Q: The target is a type II toxin-antitoxin system VapC family toxin from Cytophagales.

Target sequence: MGTAYLLDTNAISKGLRGLFSEDGLAFFRSVVDTEANFSVITRIELLGFNPEDSKTEQTFQLFISEGYEYELTEEIVQATINLRKTVKIKLPDAIIAATALVHKMTLVSDNDTDFLRVPKLKYVNPARL

Starting minibinder: NHNGPFMVRLMRRMLQVHLAEVLEANGVKVEGPVELSDEVKEEIKELSKIFNFKEFVDYIESL

Backbone model:
Amino acid sequence: MGTAYLLDTNAISKGLRGLFSEDGLAFFRSVVDTEANFSVITRIELLGFNPEDSKTEQTFQLFISEGYEYELTEEIVQATINLRKTVKIKLPDAIIAATALVHKMTLVSDNDTDFLRVPKLKYVNPARL
Amino acid sequence: NHNGPFMVRLMRRMLQVHLAEVLEANGVKVEGPVELSDEVKEEIKELSKIFNFKEFVDYIESL
Repeated sequence: MGTAYLLDTNAISKGLRGLFSEDGLAFFRSVVDTEANFSVITRIELLGFNPEDSKTEQTFQLFISEGYEYELTEEIVQATINLRKTVKIKLPDAIIAATALVHKMTLVSDNDTDFLRVPKLKYVNPARL
Repeated sequence: NHNGPFMVRLMRRMLQVHLAEVLEANGVKVEGPVELSDEVKEEIKELSKIFNFKEFVDYIESL
């Protein structure tokens, strides 16, 4: 059974904009070509920023429409609550980490500071490949 | 349809959206996805192997 990945906001933004090394980009492409999974929080963050570049915004909208979005279920809410009792982590990141934990996915992100502190979270940073 | 690698699907939709915008800017009403020729579909497959956002935007604007 292969590894399923959940991408956070920066992983998607940097991957689509080519802002990783050659190895990081190859990893990003292999992940999304298998399945592009993300949280509803990631949709909010990607599309909630108002960039001046309309092509970038269109690309993000199309990515969201082509990928698979995980909703904020009660199970994820409870996991988020429990995580925030033990780890100092901002609410959006806590929800993303909890989503990965509940669905047994490996999180793809460049936020080592927060996510390396989350117990039992499988984690890959494309910037370190 | 919807089979095929994600990056190919994404890039095809990016091109289709661009072509629809160009057609509508020139007074042509677009009522569905713009059809892509087999030659263009094959070119997108090759470009998807090394996706570069700026280079792909330049490519679609050249069509």

All structures and binding effects here are computed, not measured.

The first mutant is E21I. Binder E21 forms a salt bridge with target K55 and a hydrogen bond with Q58. Would this replacement make the binder hold on more firmly?

A: No, less firmly, by prediction. Isoleucine only grazes target Q58, although binder V17 now rests against that residue. Losing the charge pair and hydrogen bond probably outweighs that gain. The starting sequence remains the working design.

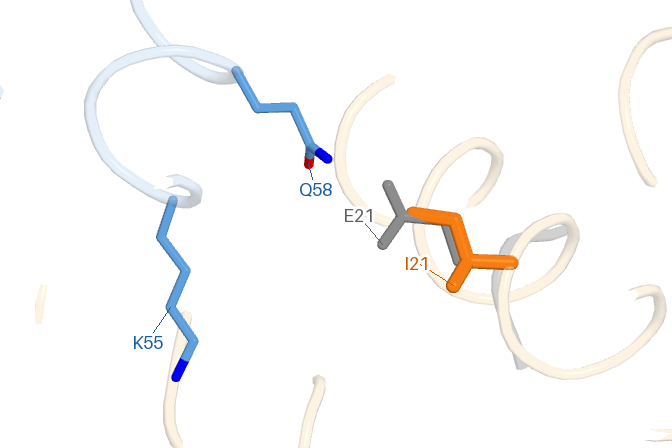
E21I beside target K55 and Q58, with the old side chain gray, the new one orange and target residues blue. Dashes in these pictures mark polar contacts in a single prediction; the description keeps to bonds found in a majority of the models.

Q: Binder F6 sits against target V32, A36, F63 and E66, with a backbone hydrogen bond to D33. Binder L10 touches target L62 and F63, and binder F53 touches target K55, T56 and T59. Is binding worse or better with F6V, L10Y and F53W together?

A: Far worse, as modelled, with no reliable placement of the binder. Valine may leave a gap while the larger rings crowd their neighbors, but their effects cannot be separated.

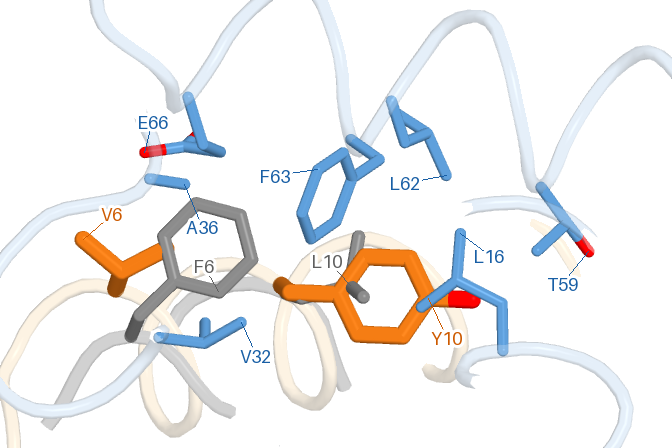
F6V and L10Y near target V32, A36, L62, F63 and E66.

Q: Say whether F6A alone, removing the ring that lies against target V32 and F63, hurts or helps.

A: It hurts predicted binding badly, and no dependable complex emerges. Alanine's methyl group is probably too small to fill this largely nonpolar patch.

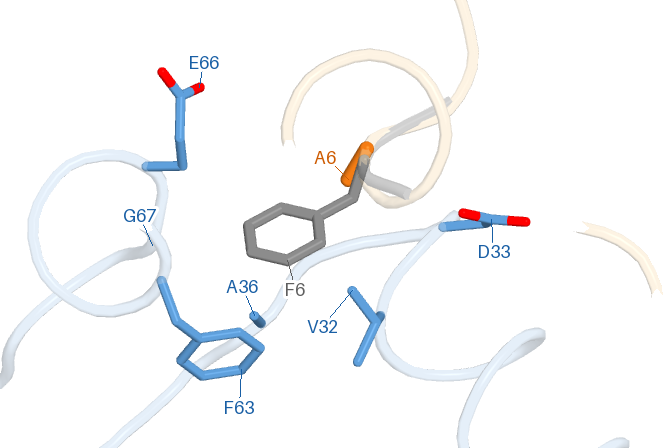
F6A with target V32, D33, A36, F63 and E66.

Q: I'm tempted to skip the mutant combining F6Y, M14L and K49I. Besides F6 on its patch, it changes binder M14, which touches target T59 and L62, and binder K49, which brushes target R29. Would I miss a better binder?

A: No, skip it; computed binding declines sharply, and the new contacts are uncertain. Tyrosine's hydroxyl may be hard to bury, though either other replacement could be responsible.

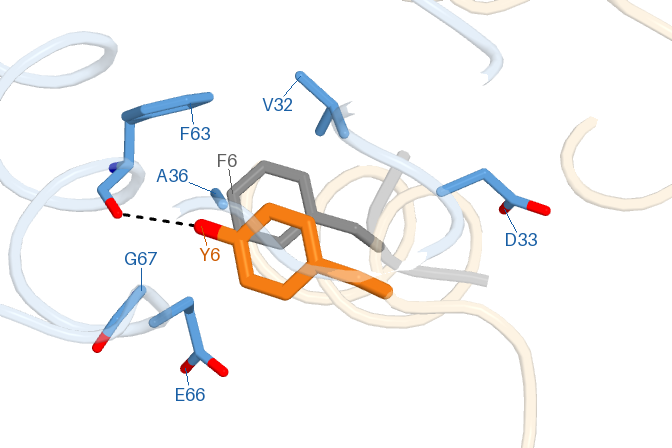
F6Y with target V32, A36, F63 and E66.

Q: F6M swaps the ring beside target F63 for a flexible chain. Does this mutant bind more tightly than the working design?

A: No, it is predicted to bind less tightly, with no clear docking position. The loss is milder than with alanine, perhaps because methionine supplies some of the ring's nonpolar bulk.

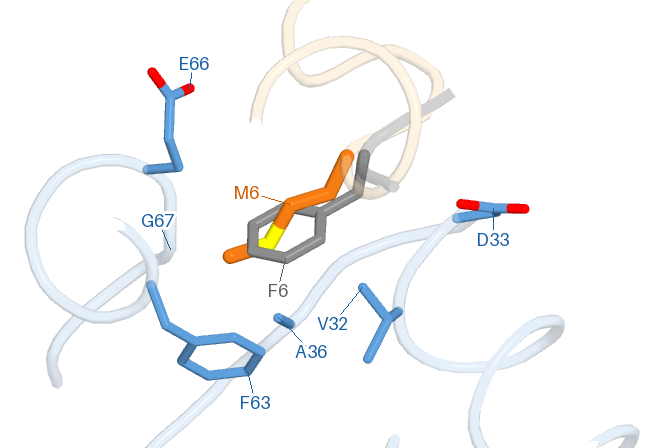
F6M among target V32, A36, F63 and E66.

Q: Binder R9, in the first helix, makes a salt bridge with target E66. Tell me if R9Y compromises binding.

A: Yes, modelled binding is severely compromised, and the binder's placement becomes doubtful. Tyrosine lacks the positive charge to pair with E66, and its stiff ring may also fit poorly.

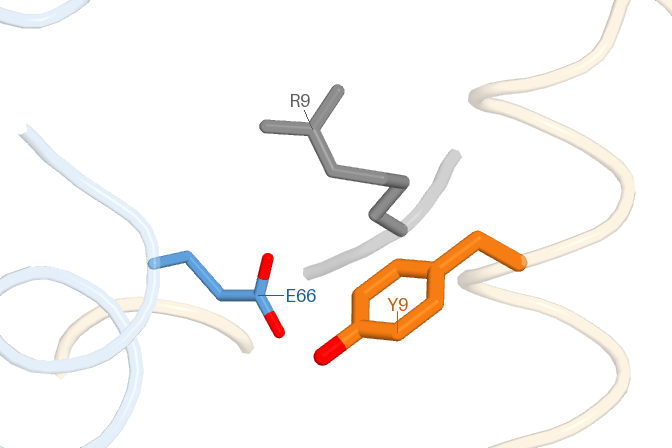
R9Y laid onto the earlier design's pose, beside target E66.

Q: One turn along, binder R13 lies against target L62, hydrogen-bonds to S65 and also pairs with E66. Would R13E give a firmer hold?

A: No, a weaker one is expected. The new contacts are unresolved, but reversing the charge plausibly turns attraction to target E66 into repulsion.

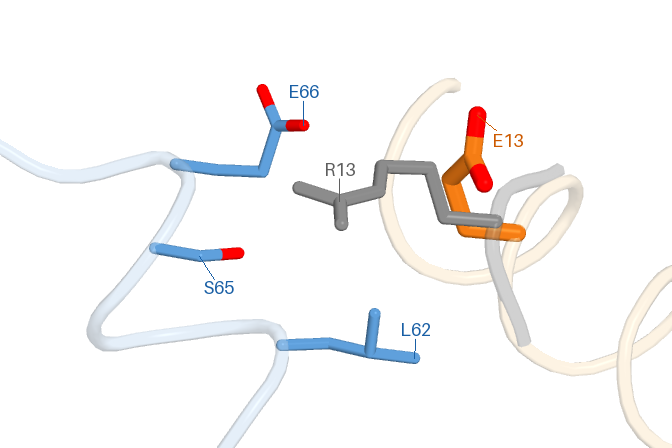
R13E near target L62, S65 and E66.

Q: Is binding worse or better with F6I, R13W and E21K? These replace the ring against target F63 and the binder's partners for target E66 and K55.

A: Much worse in the prediction, which finds no convincing arrangement. The ring and the original charge pairs are gone, and the new lysine may repel target K55, but no single replacement can be blamed. The working design is still the starting sequence.

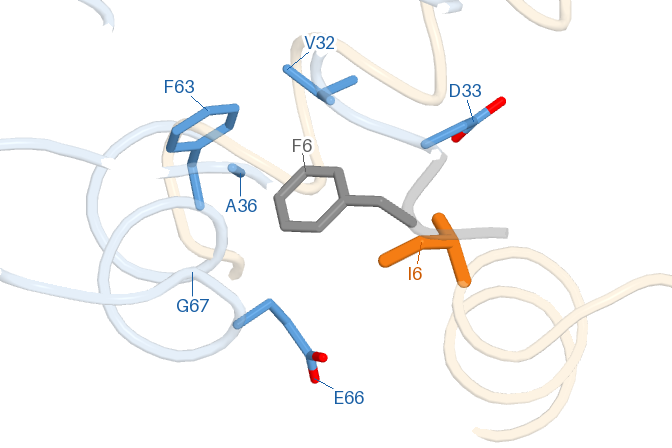
F6I laid onto the earlier design's pose, with target V32, A36, F63 and E66.

Q: Binder F53, in the third helix, rests on target K55, T56 and T59. Say whether F53M hurts or helps.

A: It helps predicted binding and joins the working design. M53 keeps target T59 and reaches L16, adding both packing and a hydrogen bond between backbones. Binder M7 also gains target L16, and binder M14 gains target K55 and Q58, while binder P5, V17 and H18 give up interactions. The flexible chain may let the binder settle closer to L16.

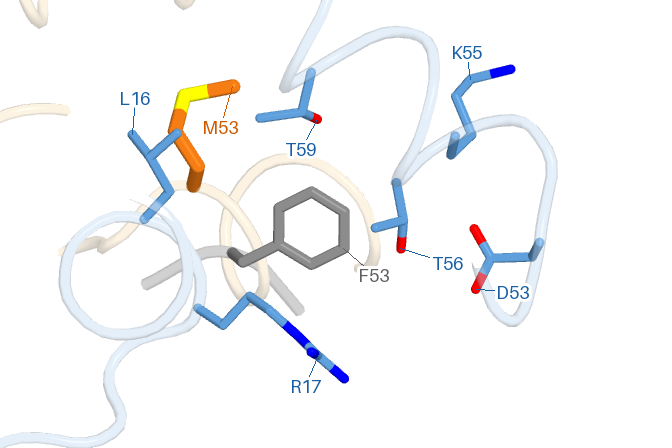
F53M with target L16, K55, T56 and T59.

Q: Binder M14 now touches target K55, Q58, T59 and L62. In a binder loop, F51 makes a backbone hydrogen bond with target R29, and N52 meets target R17 and G18. If I drop the mutant with M14S, F51M and N52D, do I miss an improvement?

A: No, drop it; computed binding declines. The binder shifts, with S14 only skimming target L62. M51 keeps the backbone bond, while D52 leaves its old partners and grazes target R29. Lost packing at positions 14 and 52 is a plausible cause, though neither is isolated.

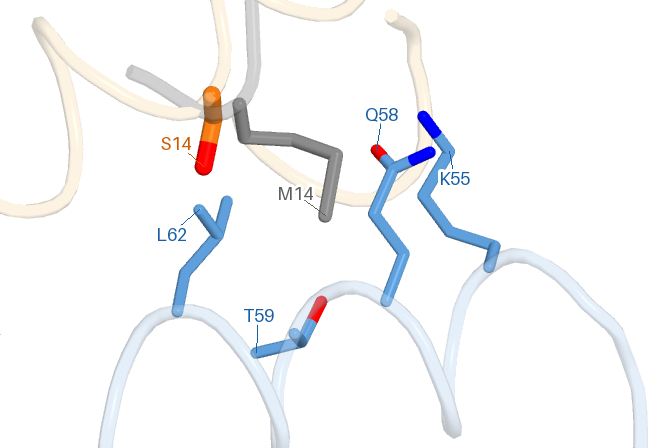
M14S beside target K55, Q58, T59 and L62.

Q: Binder F6 currently contacts target V32, D33, A36, F63 and E66. Does the F6L mutant bind more tightly than the working design?

A: No, far less tightly by prediction, and without a trustworthy bound structure. Leucine is nonpolar too, so the patch seems to need the ring's flat shape as well as its oily character.

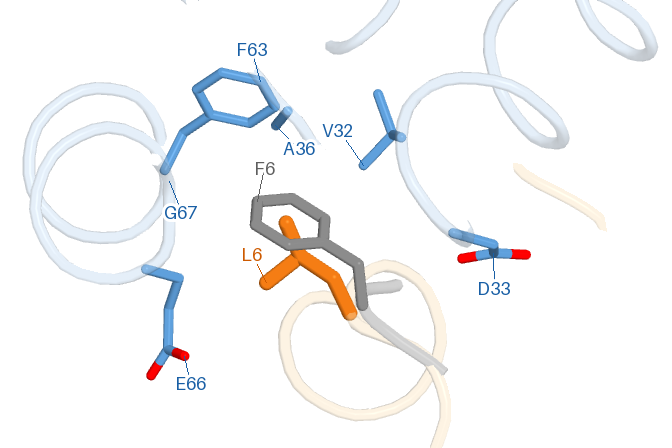
F6L with target V32, D33, A36, F63 and E66.

Q: Binder G4 and R12 make no lasting target contact, while M53 lies against target L16 and T59. Tell me if combining G4L, R12I and M53F compromises binding.

A: It doesn't; it strengthens modelled binding, and all three enter the working design. The restored F53 touches target L16 and T59 without the backbone bond. Binder P5 regains target D33, and binder M7 trades target L16 and V32 for F28 and R29. Neither L4 nor I12 steadily touches the target. They may act indirectly, but the contacts don't explain the gain.

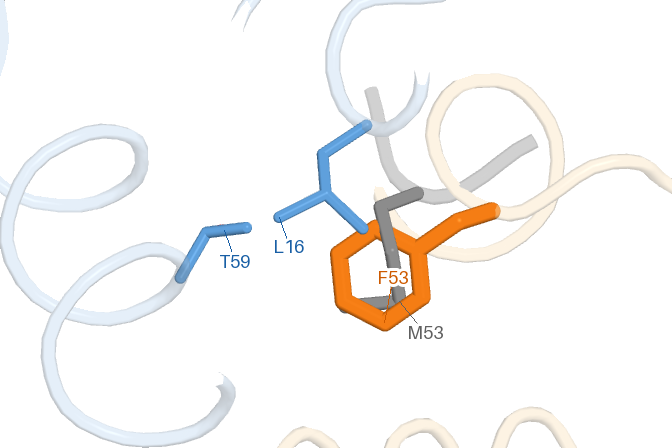
M53F beside target L16 and T59.

Q: With M14Y replacing the methionine that spans target K55, Q58, T59 and L62, would the binder hold on more firmly?

A: No, about as firmly as before, by prediction, so M14 stays. Tyrosine keeps only target L62; perhaps its broad ring makes up for the lost reach.

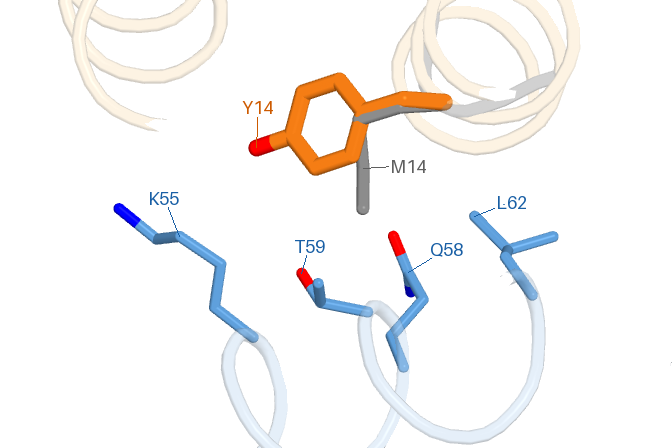
M14Y near target K55, Q58, T59 and L62.

Q: F6H puts a different ring where phenylalanine meets target V32, A36, F63 and E66. Is binding worse or better?

A: Worse, as computed. Histidine retains target V32, E66 and the backbone bond to D33, but loses A36 and F63. A smaller, more polar ring probably suits those nonpolar side chains less well.

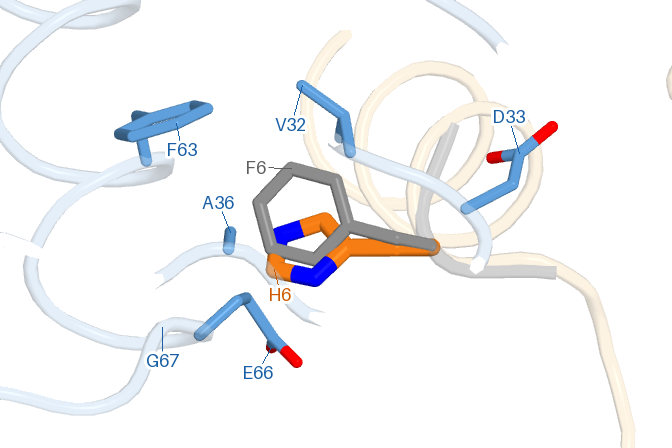
F6H among target V32, D33, A36, F63 and E66.

Q: Say whether R9K, at the binder's salt bridge to target E66, hurts or helps.

A: Neither, in the prediction, and R9 is retained. Lysine makes only glancing contact with E66. Given the large loss with tyrosine, a nearby positive charge may matter more than an exact salt bridge.

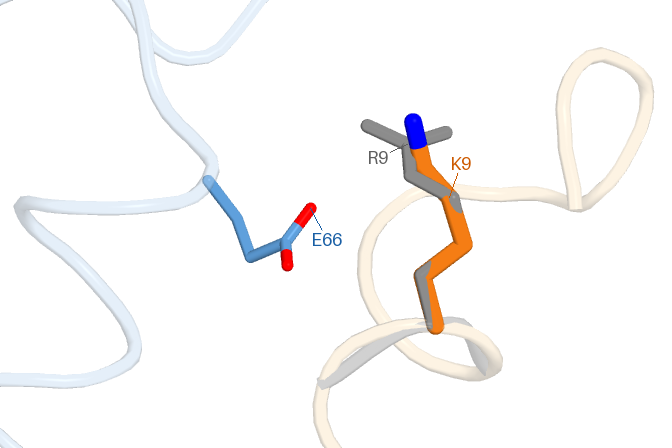
R9K beside target E66.

Q: Binder E61, in the third helix, leans on target K55 and forms a salt bridge with it. I'm tempted to pass over E61I. Would that mean missing a better binder?

A: Yes, keep it; it is predicted to bind better and joins the working design. I61 still rests on target K55. Binder N52 gains target L25, while binder R13 loses its hydrogen bond to target S65. Isoleucine may suit lysine's hydrocarbon stem, with binder E21 still balancing the charge.

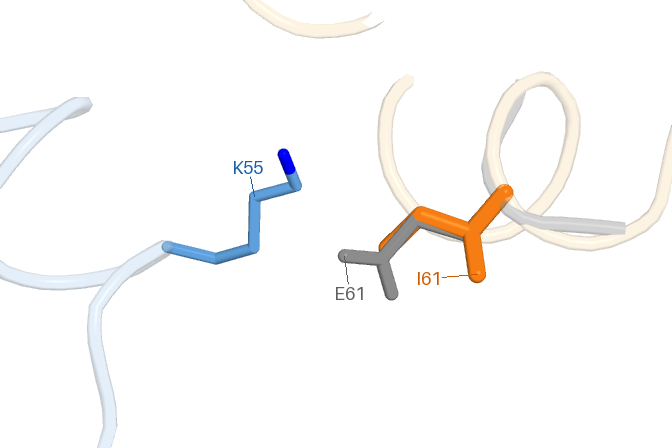
E61I beside target K55.

Q: Binder F51, in its loop, now only brushes target R29. Does the F51M mutant bind more tightly than the working design?

A: No, about as tightly, as modelled, so F51 stays. Methionine touches R29 just as lightly, and binder N52 loses target L25. This side chain probably contributes little to the interface.

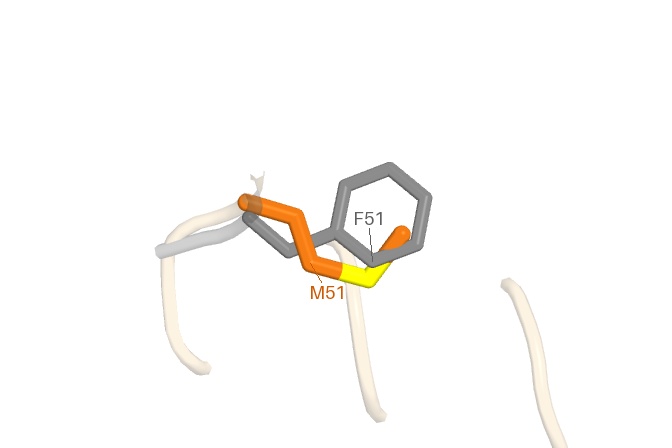
F51M, with no target residue near enough to be drawn.

Q: Which design is best overall?

A: The one carrying G4L, R12I and E61I, which has a confidently modelled interface and is predicted to bind far better than the start.

Its sequence: NHNLPFMVRLMIRMLQVHLAEVLEANGVKVEGPVELSDEVKEEIKELSKIFNFKEFVDYIISL

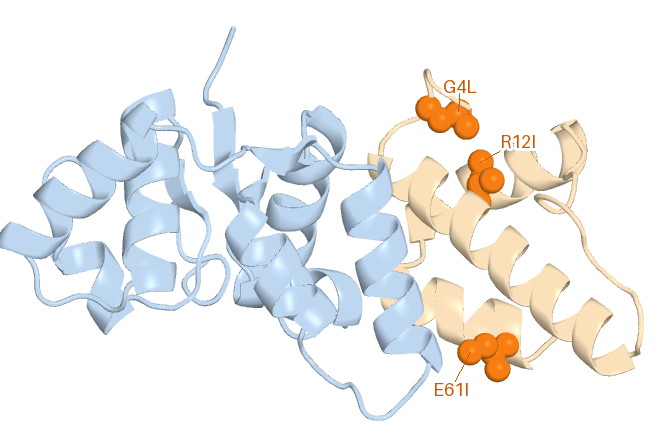
The final complex, with the target pale blue, the binder pale orange and side chains that differ from the start as orange spheres.

Q: What does this target want from a binder?

A: The predictions favor a helix that sets phenylalanine at position 6 against target V32, A36 and F63, with backbone hydrogen bonds from positions 6 and 7 to target D33. Nonpolar binder residues L10, M14 and V17 continue the contact around target L62, and tyrosine is tolerated at 14.

Around that core, they favor complementary charges: arginine or lysine at 9 and arginine at 13 toward target E66, and glutamate at 21 toward target K55. In the third helix, phenylalanine or methionine at 53 can cover target L16 and T59, and isoleucine is preferred to glutamate at 61, so salt bridges are not all equally worth keeping.

They argue against removing or reversing the charges at 9, 13 and 21, and most consistently against replacing F6, even with another nonpolar or aromatic side chain.